# A nanobody interface with a bacterial DUF4440 protein

The starting design was a 124-residue nanobody (VHH) that sat against a bacterial DUF4440 domain-containing protein with all three of its CDR loops.

Starting design: QVQLQESGGGLVQAGDSLRLSCAASGRTSSIFAAGWFRQAPGKEREFVAGIIWKVGLTHYADFVKGRFTISRDNVKNTVYLQMNSLKPEDTAVYYCAASTTWELLEDPEDADYWGQGTQVTVSS

Target: MNNDLNLVMLLERELLHPTTRANKQRIHALLSDDFQEVGASGQAFGKETVLAALPNESETTFSVHEMQAQQLSSDVILVTYRLEKHHAETMANSLRSSLWVRGSEHWKMRYHQGTLIR

Predicted starting complex, target first:
């Protein structure tokens, strides 16, 4: 239980690392095939869109704050945190939630959503 | 570094159409999403339309109601906004924007890069 929570929080942080975000093979391994992210407009996109559209490089960095993980079942973990997105001289804050699911032996992100805060 | 340059604004009459262009240059391979925002006098900058650069997935603000269409030409690194059935309330400065993270452009704070803007004026 606690080992799974710590692992999933590490995986969430890994997905925010610039090296991982430029690595399509690692992203493919960390997202479930039915992964979905939904924007403020209600528009959704999935794993194939992420993999096809990933930029090769980014000047954006992230700072994670107040990350928590909650076991919802033996195979489902909810992660929540506040994200600071830094680009040049600008910064944006958002609250993030992710659902991680375990199939046979690996945790994969099933769902992600962010809400901008001021 | 990405540079965005809008063109195609102008003065038109209500009911007319206008096509805006946004040419991207520099490290355009870093772009995840591109889109259009607008700012009317005395108002905050508001989302109009967005597109995920490499795949062409589009999304729109509710007020668009099928009147505007966003598209892109990946060879020219250009994003277009076709505006049909223009109304006086569409009068604004239209800004091209781009983001470099895997998130939709839906709020000005999502944008990492901005163009200088192009004026659209719709007379009654």
């Amino acid at each position: 239980m606690n080992n799974d929570l710590n692992l999933v929080m590490l995986l969430e942080r890994e997905l925010l690392h610039p090296t991982t975000r430029a690595n399509k093979q690692r992203i493919h391994a960390l997202l479930s095939d039915d992964f979905q992210e939904v924007g403020a407009s209600g528009q959704a996109f999935g794993k194939e869109t992420v993999l096809a559209a990933l930029p090769n490089e980014s000047e954006t960095t992230f700072s994670v704050h107040e990350m928590q993980a909650q076991q919802l079942s033996s195979d489902v973990i909810l992660v929540t945190y506040r994200l600071e997105k830094h680009h040049a001289e600008t910064m944006a804050n958002s609250l993030r939630s992710s659902l991680w699911v375990r199939g046979s032996e690996h945790w994969k992100m099933r769902y992600h959503q962010g809400t901008l805060i001021r | 570094q990405v540079q965005l340059q809008e063109s195609g604004g102008g003065l038109v009459q209500a009911g007319d159409s206008l096509r805006l262009s946004c040419a991207a240059s520099g490290r355009t391979s870093s772009i995840f999403a591109a889109g259009w925002f607008r700012q009317a006098p005395g108002k905050e900058r508001e989302f109009v339309a967005g597109i995920i650069w490499k795949v062409g997935l589009t999304h729109y603000a509710d007020f668009v109601k099928g009147r505007f269409t966003i598209s892109r030409d990946n060879v020219k690194n250009t994003v277009y906004l076709q505006m049909n059935s223009l109304k006086p309330e569409d009068t604004a400065v239209y800004y091209c924007a781009a983001s470099t993270t895997w998130e939709l452009l839906e709020d000005p704070e999502d944008a990492d890069y901005w163009g200088q803007g192009t004026q659209v004026t719709v007379s009654s």

All structures and binding outcomes here were predicted computationally, not measured. Numbering is sequential along each chain and follows no antibody scheme.

Binder F32 in CDR1 and I52, K54 and V55 in CDR2 covered the target's F45 to P55 stretch. In CDR3, W102 lay among target R21, I27, V50 and L54, L104 rested on target Q43 and F45, and E106 met the target loop at A40 and S41. The rest of CDR3 reached toward target K85, H87, L116 and R118. Each variant was made from, and compared with, the best design so far, called the template.

## CDR3 and its neighbours

After the CDR3 swap L104→F, the binder was predicted to bind more loosely. Leucine had rested on target Q43 and F45, whereas the phenylalanine variant could not be placed reliably. The larger ring may have been hard to accommodate in this version of the loop, and the template stayed unchanged.

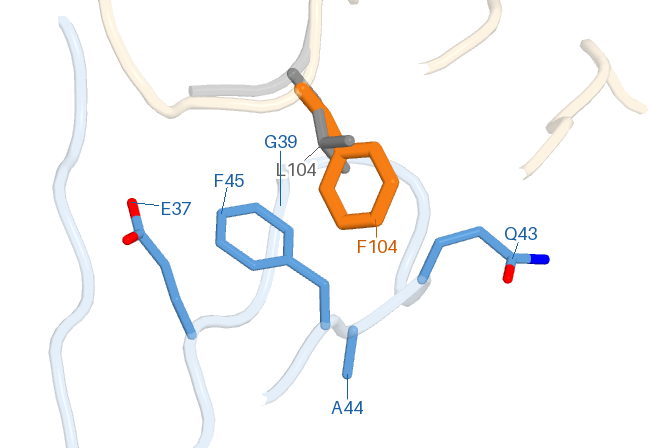
Binder L104→F beside target E37, G39, Q43, A44 and F45, with the old side chain gray, the new one orange and target residues blue. These views use one predicted model apiece and draw its polar contacts as dashes; the text follows the consensus of the predictions, so the two can differ.

The variant with W102→F and E103→L, both in CDR3, had lower predicted affinity than the template and no dependable pose. W102 had filled a largely hydrophobic site, while E103 had formed a salt bridge with target R96 despite lying near the like-charged target E37. Either the smaller ring or the lost charge could have been responsible.

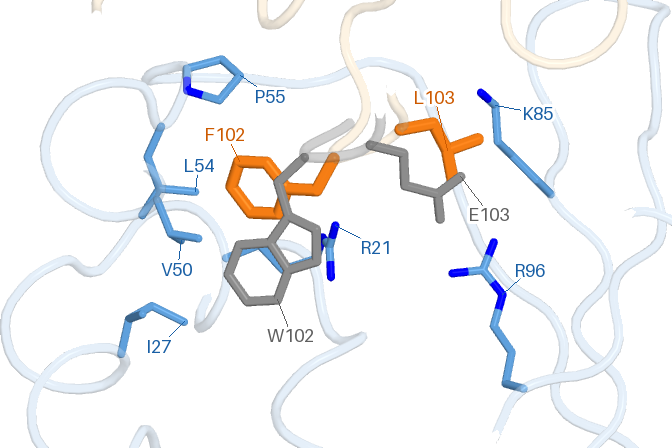
W102→F and E103→L laid onto the template's pose, with target R21, I27, V50, L54 and R96.

On this prediction, H59→Q in CDR2 with Y113→V in CDR3 would have weakened binding. Binder H59 had touched target Q43, and Y113 had lain against target H87 while hydrogen-bonding to it and to target E59. Valine offered neither tyrosine's ring nor its hydroxyl, but the variant's position was too uncertain to show what was lost.

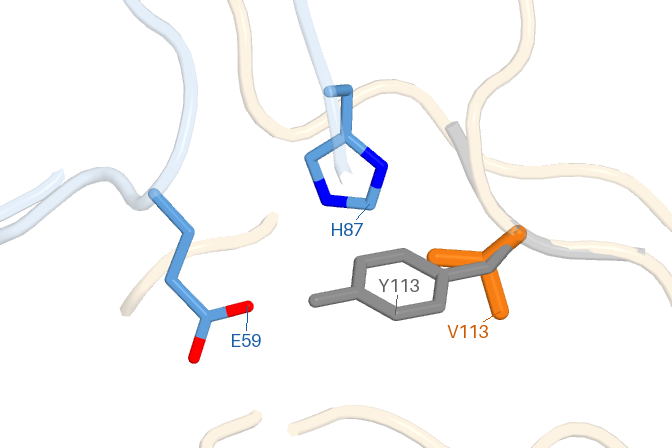
Y113→V laid onto the template's pose, beside target E59 and H87.

Pairing K54→R in CDR2 with L104→I in CDR3 was detrimental to modelled binding. Binder K54 had leaned on target A53 and hydrogen-bonded to the backbone of target L54, while L104 had covered target Q43 and F45. No reliable pose emerged. Both swaps preserved chemical class, so shape may have mattered at one or both sites.

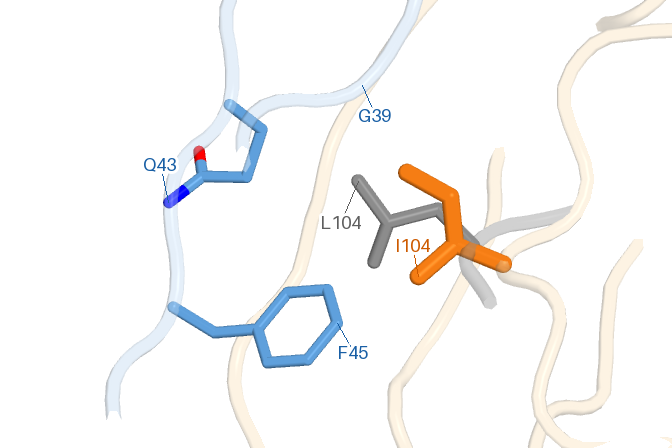
L104→I laid onto the template's pose, near target G39, Q43 and F45.

The variant with S30→A in CDR1 and E106→L in CDR3 was predicted to bind less avidly than the template. S30 had only grazed target P55 and E57, but E106 had hydrogen-bonded to the backbone of target A40 and S41 and to the S41 side chain. A leucine side chain could not make those bonds, which made E106→L the likelier cause, though the variant had no settled pose to confirm it.

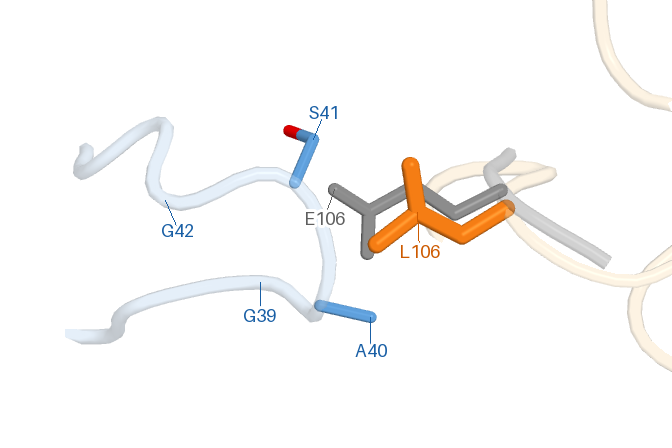
E106→L laid onto the template's pose, against target G39, A40, S41 and G42.

With E103→G and L104→F together in CDR3, the predicted hold on the target was firmer, and this variant became the template. F104 spread over target G39, Q43, A44 and F45. Glycine gave up the salt bridge to target R96 but removed the negative charge beside target E37, which now accepted a hydrogen bond from binder W102. Binder I52 lost contact with target F45 and T49.

Since L104→F alone had fared worse, the ring appeared to depend on its neighbour. Glycine may have relieved repulsion, let the loop bend to seat the ring, or both.

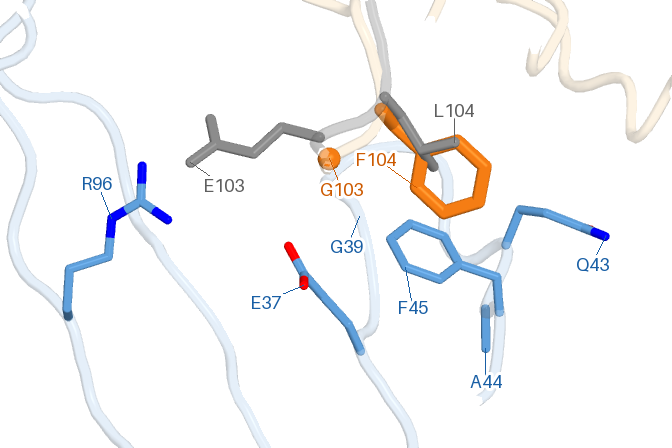
E103→G and L104→F with target E37, G39, Q43, A44, F45 and R96.

After L57→T in CDR2 and W102→V in CDR3, the binder was expected to bind far more loosely. L57 had touched target Q43, and the template's W102 had bonded to target E37 while lying against target F45, V50 and L54. The variant could not be positioned with confidence. Valine lacked the indole's reach and its NH donor, a plausible cause, although L57→T may have contributed.

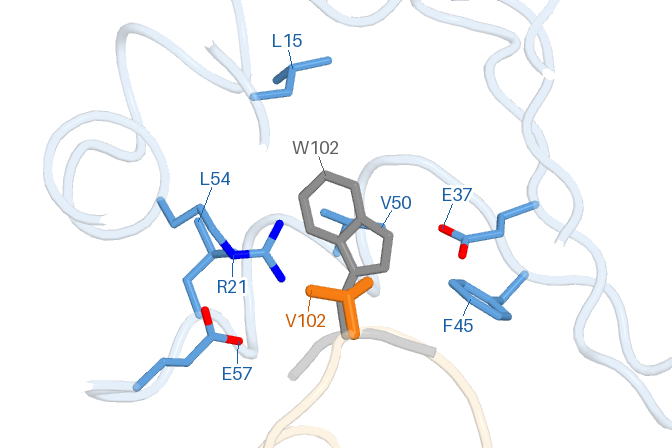
W102→V among target R21, E37, F45, V50 and L54.

## The flanks of the interface

The CDR3 variant D107→Y had higher predicted affinity and became the template. Aspartate had touched target L116 and paired with target R118. Tyrosine kept the L116 contact and reached target A40, while binder E109 took over the salt bridge, so the ring seemed to add surface without leaving R118 unpaired. Elsewhere, binder I52 regained target F45 and T49, while binder V55 and E106 lost packing against target A52 and S41, respectively.

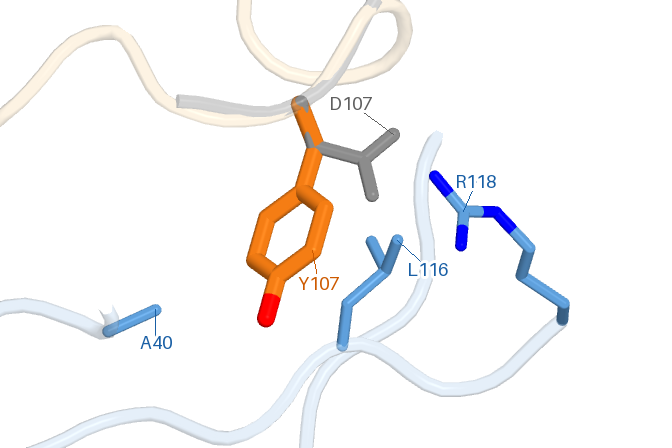
D107→Y beside target A40, L116 and R118.

I52→V in CDR2 with S99→T in CDR3 was predicted to strengthen binding, and both swaps were carried forward. Isoleucine had rested on target F45 and T49, whereas the shorter valine only brushed target T49 and A53. T99 hydrogen-bonded to target K85, where serine had had no steady partner.

Binder T100 and W102 gained backbone hydrogen bonds to target S58 and R21, and binder V55 returned to target A52. W102 lost contact with target I27, and Y113 its bond to target E59. The loops may have settled differently, but neither swap could be credited alone.

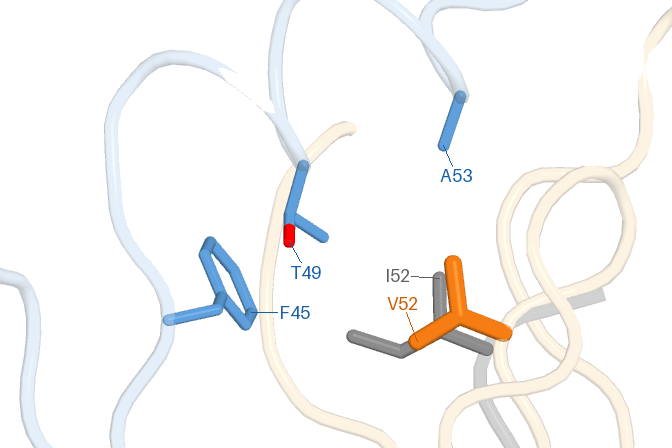
I52→V near target F45, T49 and A53.

As far as predicted binding went, D112→Y in CDR3 was detrimental. Aspartate had formed a salt bridge with target K85 and touched target H87. Tyrosine lay against target T60 and H87 without the charge pair, and binder T99 also lost its bond to K85. New contacts with target N56 and E57 apparently did not compensate, suggesting that K85 was better served by an acidic partner.

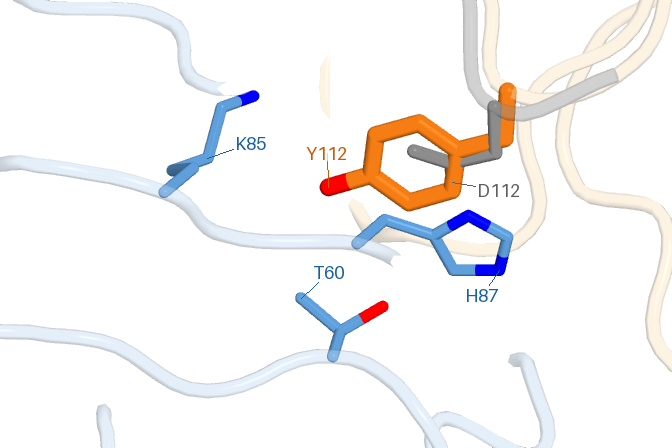
D112→Y with target T60, K85 and H87.

The CDR1 variant with R27→K and I31→Y was expected to bind less avidly than the template. R27 had been paired with target E57, but lysine found no steady partner, perhaps because it lacked arginine's reach and broad charged group. Y31 only skimmed target A53 and P55, adding little to isoleucine's faint touch on P55. Binder T100 also lost its bonds to target S58 and T60.

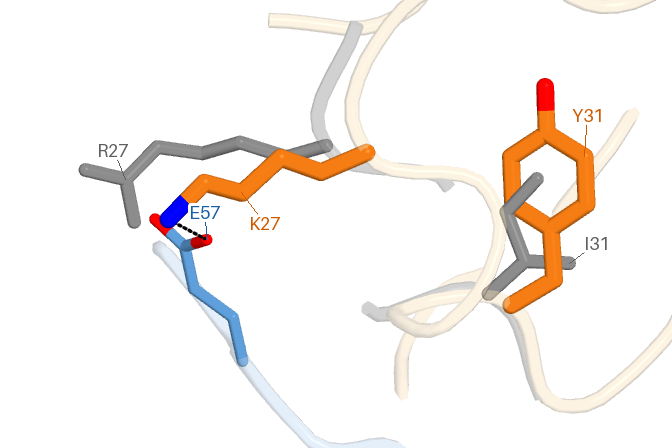
R27→K and I31→Y with target E57.

Judged against the template, S30→L in CDR1 with L57→K in CDR2 gave a firmer modelled hold, and both were kept. L30 settled against target E57, which serine had merely grazed. K57 lay on target F45 as the template's leucine had, presumably through its aliphatic stem.

Binder F32 gained target L54, and binder V55 gained target A53. This broader packing may have outweighed the hydrogen bonds lost by binder T99 and T100 and the new closeness of binder K54 to the like-charged target K24.

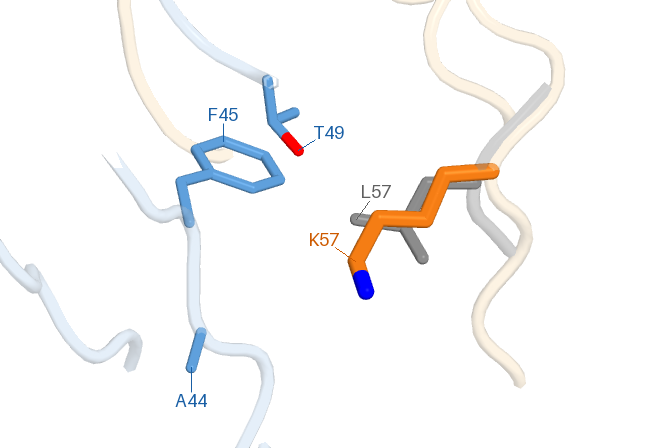
L57→K beside target A44, F45 and T49.

## The surface around target E37 and F45

After T101→A and W102→F in CDR3, the binder was predicted to bind much more loosely. Alanine still touched target T60 but lost threonine's hydrogen bond to it and the contacts with target F62 and K85. F102 met target E37, F45, V50 and L54, but lacked tryptophan's reach to target I27, L31 and F35 and its bonds to target R21 and E37. Both swaps shed packing and polar contacts, so the cost may have been shared.

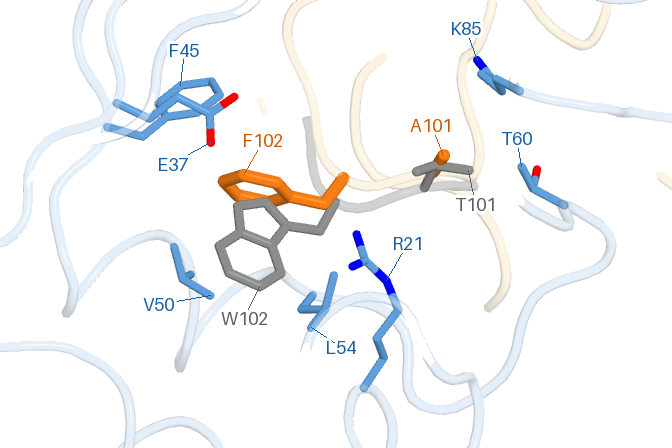
T101→A and W102→F with target R21, E37, F45, V50, L54, T60 and K85.

The CDR3 variant F104→Y had far lower predicted affinity than the template. Tyrosine kept most of phenylalanine's footprint and added hydrogen bonds to the backbone of target Q43, A44 and F45. However, neither it nor binder W102 remained packed against target E37, and binder F32 and V52 lost target L54 and F45, respectively. Burying the hydroxyl may have cost more, in shed water and disturbed neighbours, than its bonds returned.

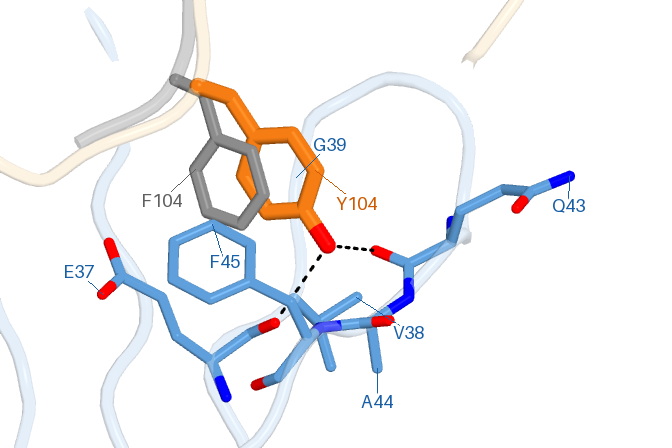
F104→Y against target E37, V38, G39, Q43, A44 and F45.

On this prediction, L30→A in CDR1 with F104→L in CDR3 would have made binding far weaker. Alanine kept only a faint touch on target P55 and E57. Leucine covered just target Q43 and F45, giving up E37, V38, G39 and A44, and binder F32 and V52 also came away from F45. The result fitted a preference for a flat ring beside binder G103, although the two swaps were not separated.

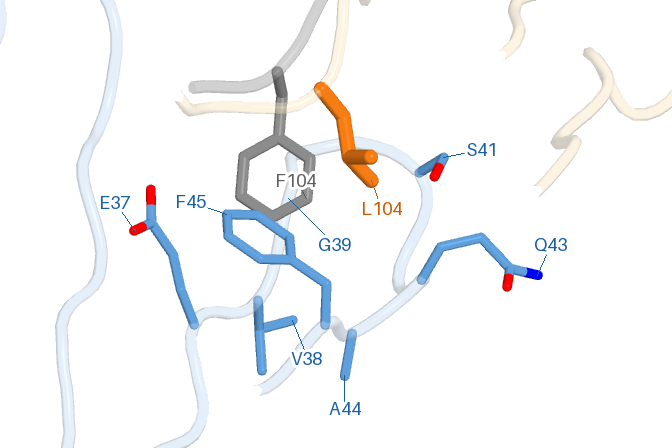
F104→L against target E37, V38, G39, Q43, A44 and F45.

## The edge at target L116 and R118

The CDR3 swap E109→V was about neutral for computed binding, and the template kept its glutamate. Valine preserved the contacts with target A92 and L116 but lost the salt bridge to target R118. That charge pair seemed to contribute little on balance, or valine's hydrophobic contact made up for it.

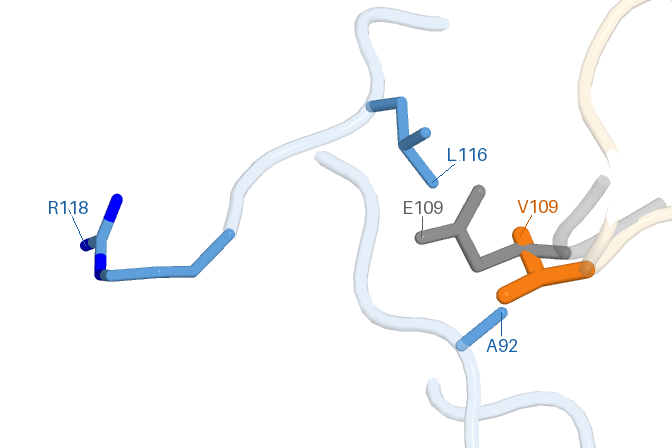
E109→V beside target A92, L116 and R118.

The E109→W variant was expected to bind less avidly than the template. Tryptophan kept only target L116, losing both A92 and the R118 bridge. Binder F104 also lost target A44, while binder R27 gained a salt bridge to target E59. Because valine had dropped the same charge without evident cost, the bulk of the indole was the more probable problem.

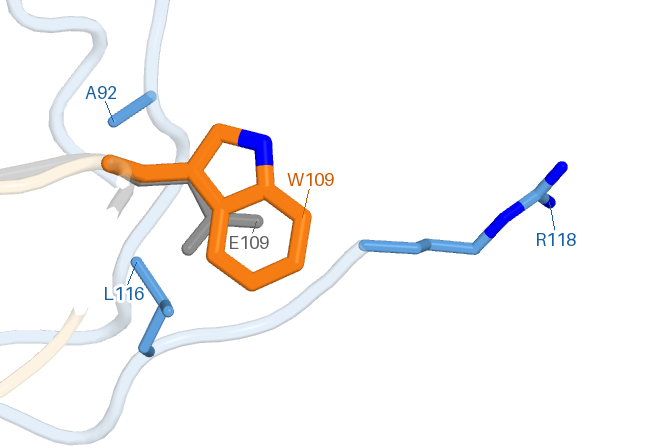
E109→W beside target A92, L116 and R118.

## The whole interface

The best design carried S30→L, I52→V, L57→K, S99→T, E103→G, L104→F and D107→Y. It was predicted to bind far better than the starting design, and its interface was modelled with confidence.

Final design: QVQLQESGGGLVQAGDSLRLSCAASGRTSLIFAAGWFRQAPGKEREFVAGIVWKVGKTHYADFVKGRFTISRDNVKNTVYLQMNSLKPEDTAVYYCAATTTWGFLEYPEDADYWGQGTQVTVSS

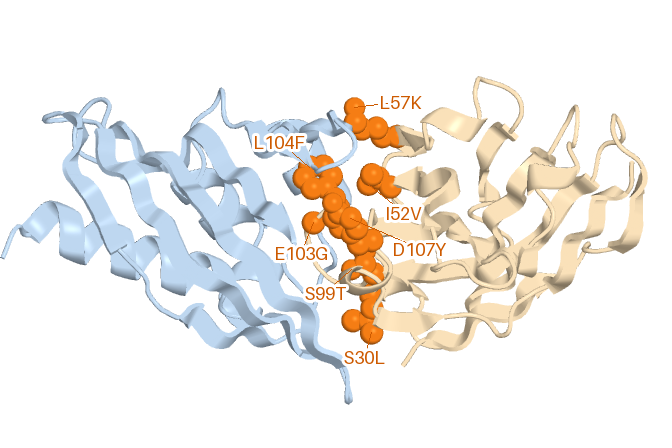
The whole final complex, with the target pale blue, the binder pale orange and side chains that differ from the start as orange spheres.

The predictions favored an aromatic pair in CDR3 at the heart of the interface. Binder W102 filled the site lined by target I27, L31, F35, V50 and L54 and bonded to target E37. Every variant with a smaller residue there fared worse, though each included another swap. Binder F104 covered the target strands around G39 and F45, helping with glycine at 103 but not with glutamate.

Around that pair, the favored binder kept T101 against target T60, E106 bonded to the target A40 and S41 loop, and an acidic D112 opposite target K85. It placed tyrosine at 107 against target A40 and L116, and at 113 against target H87. Binder R27 and L30 faced target E57. Of these positions, only 107 and 112 were tested singly. Binder position 109 accepted glutamate or valine.

The predictions argued against shrinking the central rings, adding a hydroxyl at 104, putting a bulky ring at 109, or removing the acids at 106 and 112. They tended to favor a close fit to the target's surface over extra hydrogen bonds alone.